# Designing a minibinder against a DUF982 protein

A tryptophan on one of the target's helices marked the binding site, with acidic residues to one side and a patch of leucine and methionine to the other. The target was a DUF982 domain-containing protein from Rhizobiaceae, and the binder was a 77-residue helical minibinder. All structures and binding changes here were computed, not measured.

Target sequence: MDPGRWDTPVTFEEDDRGGFRTITSAEEAARALLKRWPVDDGEEFWEAQRVCLAVMQGERPAEDSRSAFLKAAAEAGVFIRDQ

Starting binder: SLEEVVRELEREARELRALIRAVEAEPGLDPRDAYRWLVRFRAQIHLLGEYGPRAISVPEVRETARRLRRVIAEAAQ

Folding the sequences together gives this model.
Amino acid sequence: MDPGRWDTPVTFEEDDRGGFRTITSAEEAARALLKRWPVDDGEEFWEAQRVCLAVMQGERPAEDSRSAFLKAAAEAGVFIRDQ
Amino acid sequence: SLEEVVRELEREARELRALIRAVEAEPGLDPRDAYRWLVRFRAQIHLLGEYGPRAISVPEVRETARRLRRVIAEAAQ
């Protein structure tokens, strides 16, 4: 079982082409933050990276990474679509 | 092998953490950006080791290491 999997998915607008992506885990959130995130700074951006790493390492509950990702998305102006 | 590369990168992360701790110990120096980049580096190593090069490539992880070294050097000034 992946310890970083969330009970509730997050769907967000991924890039300037308007595509949406649905993620369900700390690993997927980390990949989004680390590869093509629209900003390269911000308190929540850096905090979300720290939380995702801790979750992937089994040191924090998976839901913490979901919460941290949502805060980083709000900070970066990334649109989150309701389920 | 991928396992050898990951072990090498993990060793490098430990060495760079020690350098950041040295910066943190000096009054008037600010290691905040260096710690942020270290977390990013470690997260990338984790993705590479657990999910393979499709999740993140070795060159991308090595580029983060190079950026981190520059950030540490800047923080030590």
């Amino acid at each position: 079982m992946d310890p970083g999997r969330w009970d509730t998915p997050v769907t967000f607008e991924e890039d300037d082409r308007g595509g949406f992506r649905t993620i369900t885990s700390a690993e997927e959130a980390a990949r989004a933050l680390l590869k093509r995130w629209p900003v390269d700074d911000g308190e929540e951006f850096w905090e979300a990276q720290r939380v995702c790493l801790a979750v992937m390492q089994g040191e924090r509950p998976a839901e913490d990474s979901r919460s941290a990702f949502l805060k980083a998305a709000a900070e970066a102006g990334v649109f989150i679509r309701d389920q | 092998s991928l396992e050898e590369v990951v072990r090498e990168l993990e060793r490098e992360a430990r060495e760079l953490r020690a350098l950041i701790r040295a910066v943190e110990a000096e009054p008037g120096l600010d290691p905040r950006d260096a710690y942020r980049w270290l977390v990013r580096f470690r997260a990338q190593i984790h993705l590479l080791g657990e999910y393979g090069p499709r999740a993140i490539s070795v060159p991308e992880v090595r580029e983060t290491a190079r950026r981190l070294r520059r950030v540490i050097a800047e923080a030590a000034q």

The binder met the target mainly through its second helix. Each variant was compared with the parent sequence, meaning the best design up to that point. Residues belong to the binder unless labelled as the target's.

Variant 1. V39T: the predicted call was much worse. V39 had rested against target R50, and with threonine there the binder could not be placed reliably. Threonine has nearly the shape of valine but trades a methyl for a hydroxyl, so the loss of nonpolar surface may have mattered in this background.

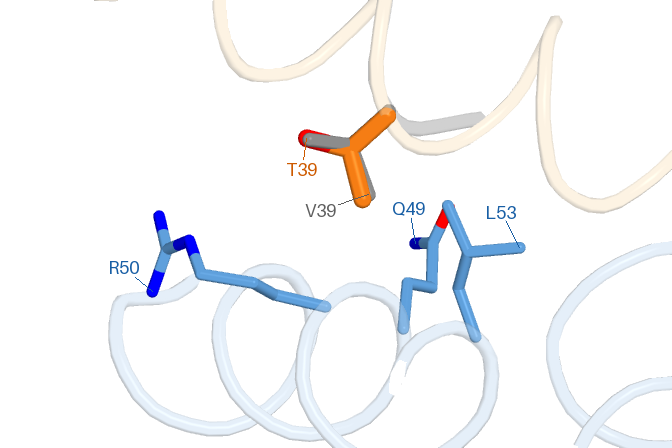
V39T overlaid on the parent pose near target Q49, R50 and L53, with the old side chain gray, the new one orange and target residues blue. Here and below, any dashes link polar atoms that lie close in one sampled model; the description keeps to bonds found in a majority of the models.

Variant 2. Binding was modelled for R40Q, R42L, Y51N and A55D, which together hurt it greatly. R40 had hydrogen-bonded to target Q49 and the backbone of target L34. R42 had touched target L53, Y51 had touched target E27, and the A55 backbone had bonded to target K35. No dependable complex emerged, so the damage could not be traced to one mutation.

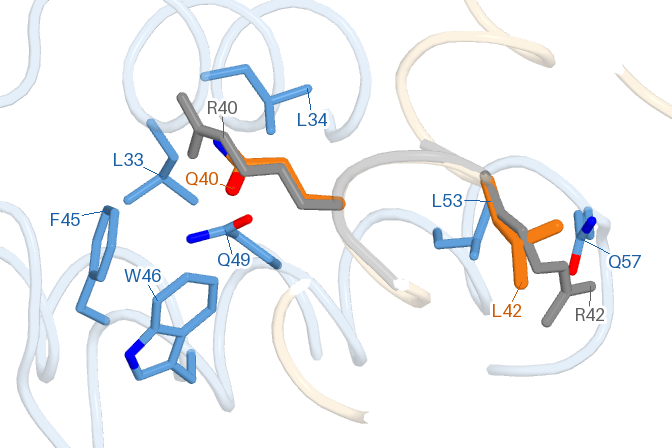
R40Q and R42L overlaid on the parent pose, with target L34, W46, Q49 and L53.

Variant 3. With V39N, R42K, Y51F and P59E installed, the binder was predicted to be far inferior. The first three positions had lain against target R50, L53 and E27, respectively, while P59 had no lasting partner. The variant found no convincing binding mode, leaving the cause open.

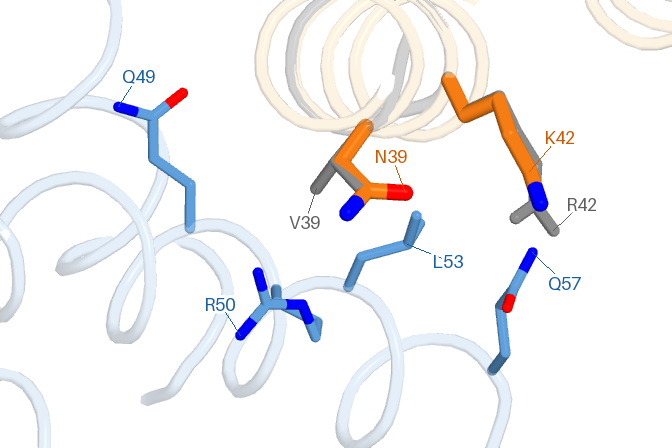
V39N and R42K overlaid on the parent pose, with target Q49, R50 and L53.

Variant 4. For L47I, Y51W and A55I, the computed verdict was much worse. L47 had nestled among target E27, R31 and M56, with Y51 beside target E27 and A55 in a loop by target K35. Added bulk and altered branching may have fitted this end of the site poorly, but the variant's placement was too uncertain to tell.

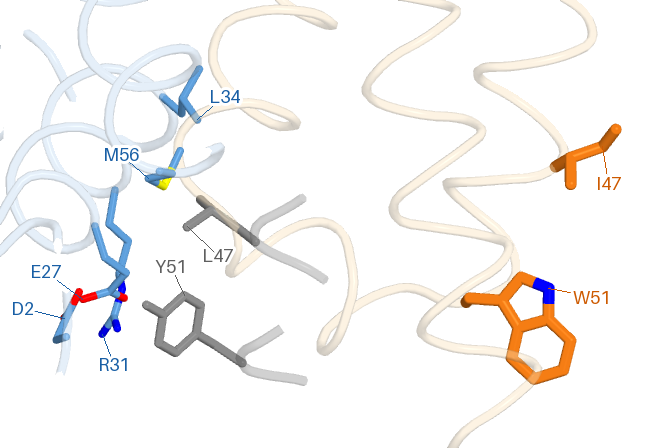
L47I and Y51W overlaid on the parent pose, with target E27, R31 and M56.

Variant 5. When R32N, W37M, R54D and E60Y were evaluated, they sharply reduced predicted binding. R32 had formed a salt bridge with target E43 and W37 had leaned on target W46, whereas R54 and E60 had only grazed target K35. Losing both a charge pair and an aromatic contact was a plausible cause, though no trustworthy complex was available to check.

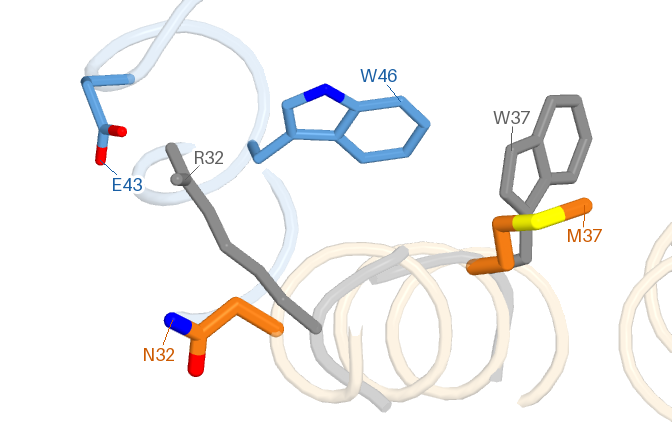
R32N and W37M overlaid on the parent pose, with target E43 and W46.

Variant 6. Carrying R40V, the design was expected to be an inferior binder. Valine still touched target L34, W46 and Q49, but its side chain could not supply arginine's hydrogen bonds. A new salt bridge between R67 and target D40 apparently did not make up the difference.

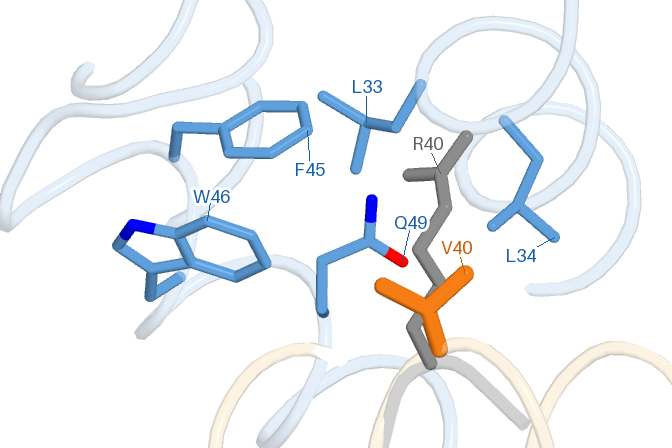
R40V beside target L34, W46 and Q49.

Variant 7. L47F: the prediction was much worse. Leucine had fitted against target E27, R31 and M56, while the phenylalanine variant had no well-defined position on the target. A rigid ring was perhaps too large for that space.

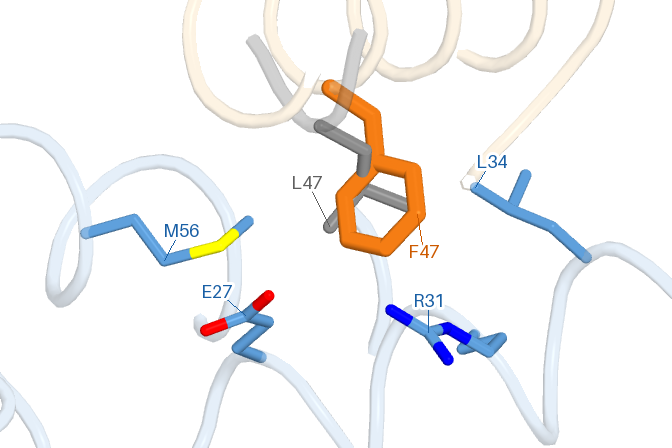
L47F beside target E27, R31, L34 and M56.

Variant 8. Binding was computed for R36E, which hurt it severely. R36 had formed salt bridges with target D41 and E43 and lain against target W46. The variant could not be docked with confidence, probably because it presented a negative charge to those two acidic residues.

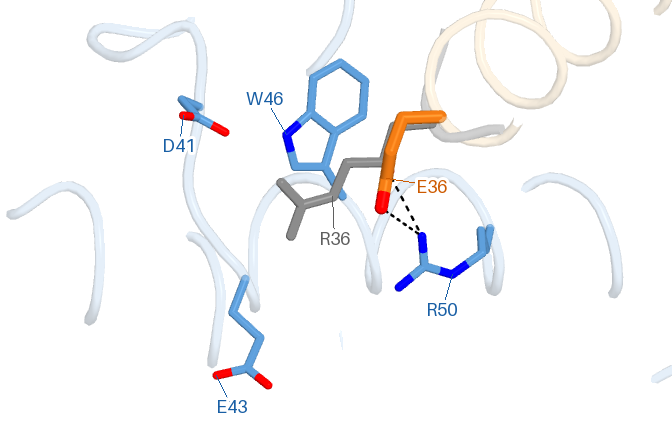
R36E beside target D41, E43 and W46.

Variant 9. With V39T, R42K, A43V and Y51F in place, the binder was predicted to be far superior, and it became the parent sequence. T39 kept target R50 and added target Q49. K42 and V43 stayed on target L53 and F51 on target E27, while R40 lost its hydrogen bond to target Q49. Valine offered the target leucine more nonpolar surface than alanine had, but A43V was not tested alone. V39T had fared badly by itself, so the gain belonged to the combination.

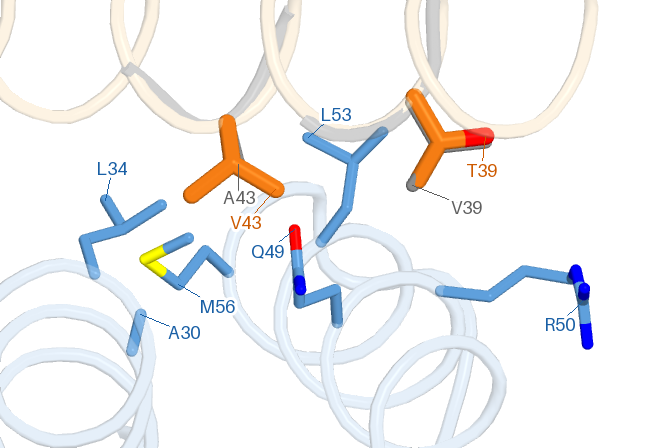
A43V and V39T beside target L34, Q49, R50, L53 and M56.

Variant 10. For V43I, the modelled call was much worse. Isoleucine reached beyond target L53 to target L34, Q49 and M56, but R40 came off target W46 and Q44 off target L34. One extra carbon may have wedged the surfaces apart, gaining contacts at its neighbours' expense.

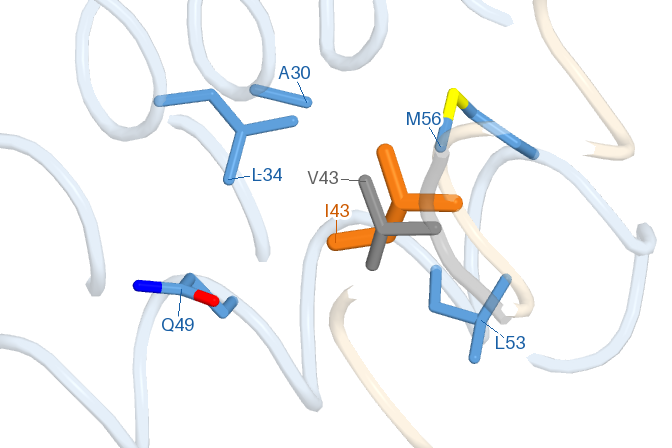
V43I beside target L34, Q49, L53 and M56.

Variant 11. T39L was evaluated and greatly weakened predicted binding. Leucine kept target Q49 but left target R50 for target L34 and L53, and the binder shifted. R32 and R36 lost their salt bridges to target E43, and W37 parted from target W46. The larger hydrophobic side chain seemed to draw the helix toward the nonpolar patch.

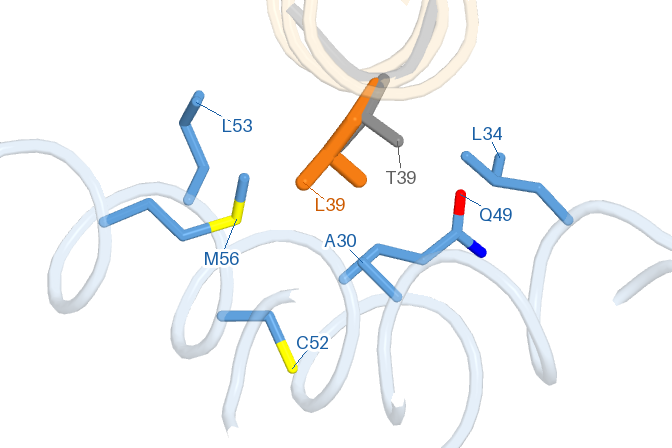
T39L with the parent binder overlaid on the new pose, near target L34, Q49 and L53.

Variant 12. With T39M, R40Y and A55Q installed, a far poorer binder was predicted. M39 kept target R50 but lost target Q49, which Y40 picked up alongside target L34 and W46. Where alanine had only brushed the surface, Q55 hydrogen-bonded to target R31 and, through its backbone, to target K35. However, R32 lost its salt bridge to target E43 and K42 left target L53, which may have outweighed those gains.

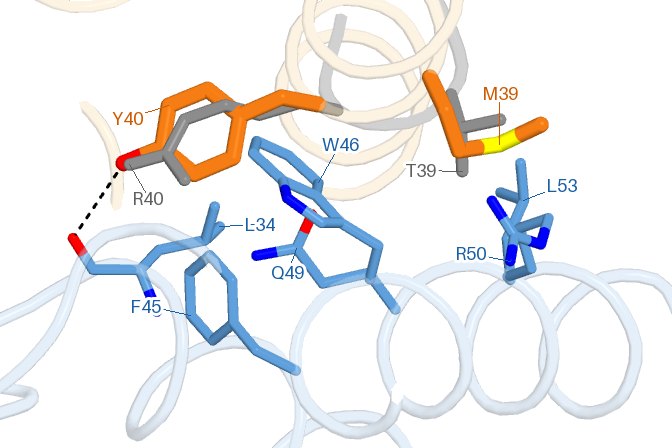
R40Y and T39M beside target L34, W46, Q49 and R50.

Variant 13. K42L: the computed call was better, and the mutation joined the parent sequence. Both side chains touched target L53. Leucine probably made a more suitable partner for that nonpolar residue than a flexible, charged lysine.

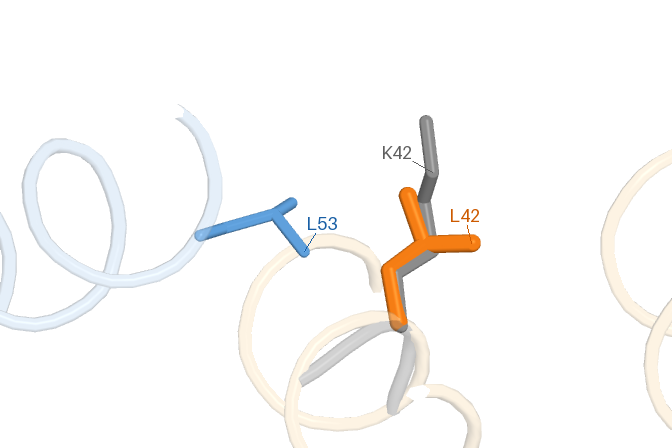
K42L beside target L53.

Variant 14. Binding was modelled for W37L, T39N, Q44V and A55Q, which hurt it badly. In the parent sequence, W37 had met target W46, T39 target Q49 and R50, Q44 target L34, and A55 target R31. The variant gave no credible arrangement, so its contacts offered no explanation.

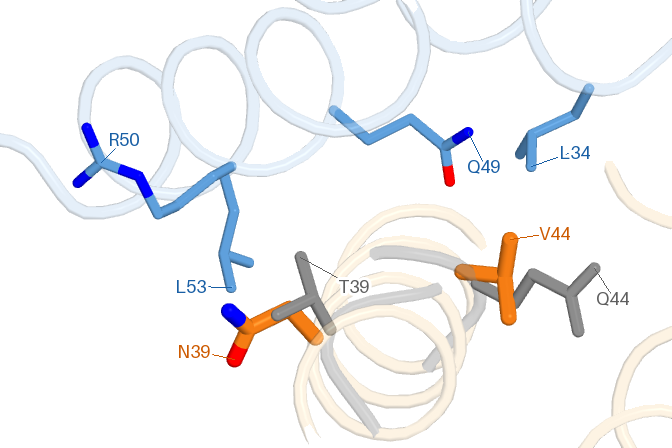
T39N and Q44V overlaid on the parent pose, with target L34, Q49, R50 and L53.

Variant 15. With D33N, Q44M and F51Q introduced, the binder was predicted to be superior, and all three were carried forward. M44 touched target L34 as glutamine had, plausibly making a better hydrophobic match. Position 33 still had no steady partner, and Q51 largely withdrew from target E27. Elsewhere, L47 gained target A30, I56 gained target L34, and the A55 backbone hydrogen-bonded to target R31. The mutations' separate contributions remained unknown.

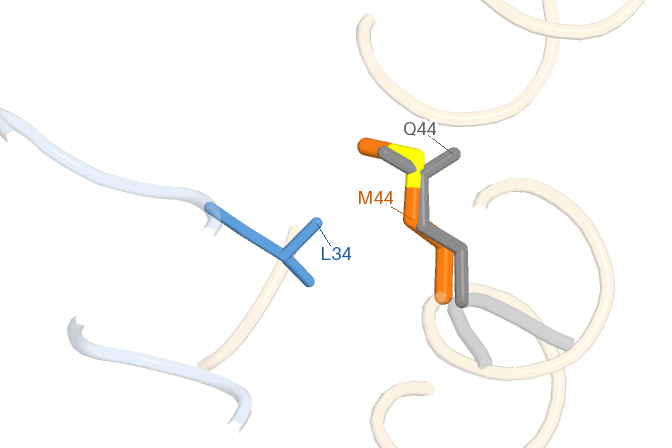
Q44M beside target L34.

Variant 16. For R36Y, the predicted verdict was worse. Tyrosine preserved the contact with target W46 but gave up the salt bridge to target E43. Together with R36E, this suggested that positive charge mattered here, and that reversing it cost more than removing it.

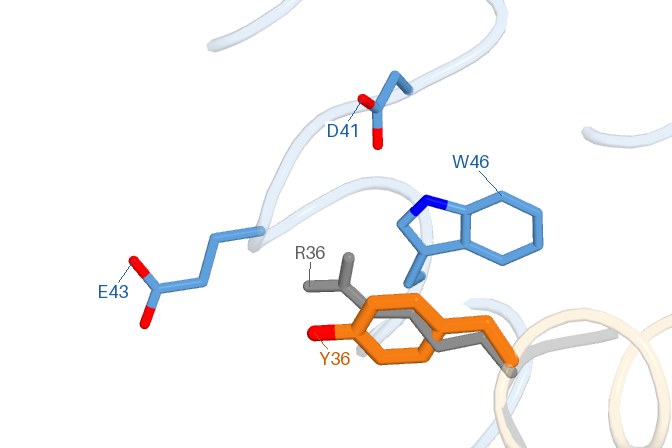
R36Y beside target D41, E43 and W46.

The best design overall was variant 15, which carried D33N, V39T, R42L, A43V, Q44M and Y51Q relative to the start. It was predicted to bind far better than the starting binder, and its interface was modelled with confidence.

Final binder: SLEEVVRELEREARELRALIRAVEAEPGLDPRNAYRWLTRFLVMIHLLGEQGPRAISVPEVRETARRLRRVIAEAAQ

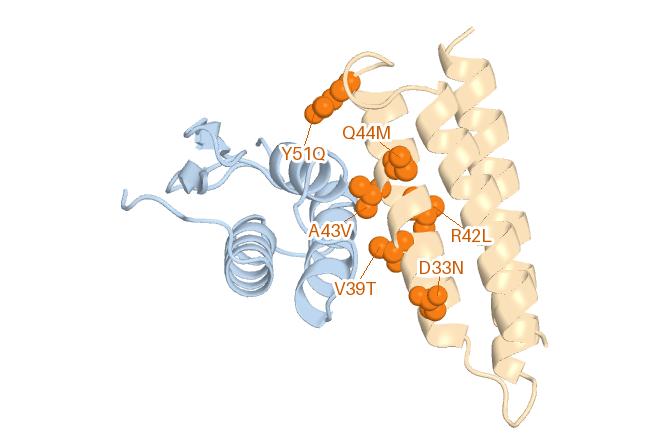
The final complex, with the target pale blue, the binder pale orange and side chains that differ from the start shown as orange spheres.

The predictions favored a helix with a nonpolar centre and a positively charged end. At that end, R32 and R36 paired with target E43, while R36, W37 and R40 gathered around target W46. Arginine was preferred over glutamate or tyrosine at 36 and over valine at 40. In the centre, the favored set was L42, V43, M44 and L47, which together with H46 covered target L34, L53, M56 and the nearby helix surface. Threonine suited position 39 only in company with other mutations. Beyond the helix, the A55 backbone bonded to target R31, I56 lay against target L34 and K35, and E60 paired with target K35.

The predictions argued against losing the positive charge at 36 and against extra bulk in the form of leucine at 39, isoleucine at 43 or phenylalanine at 47. They favored hydrophobic side chains sized to fit the patch while leaving the salt bridges to target E43 and the contacts with target W46 intact.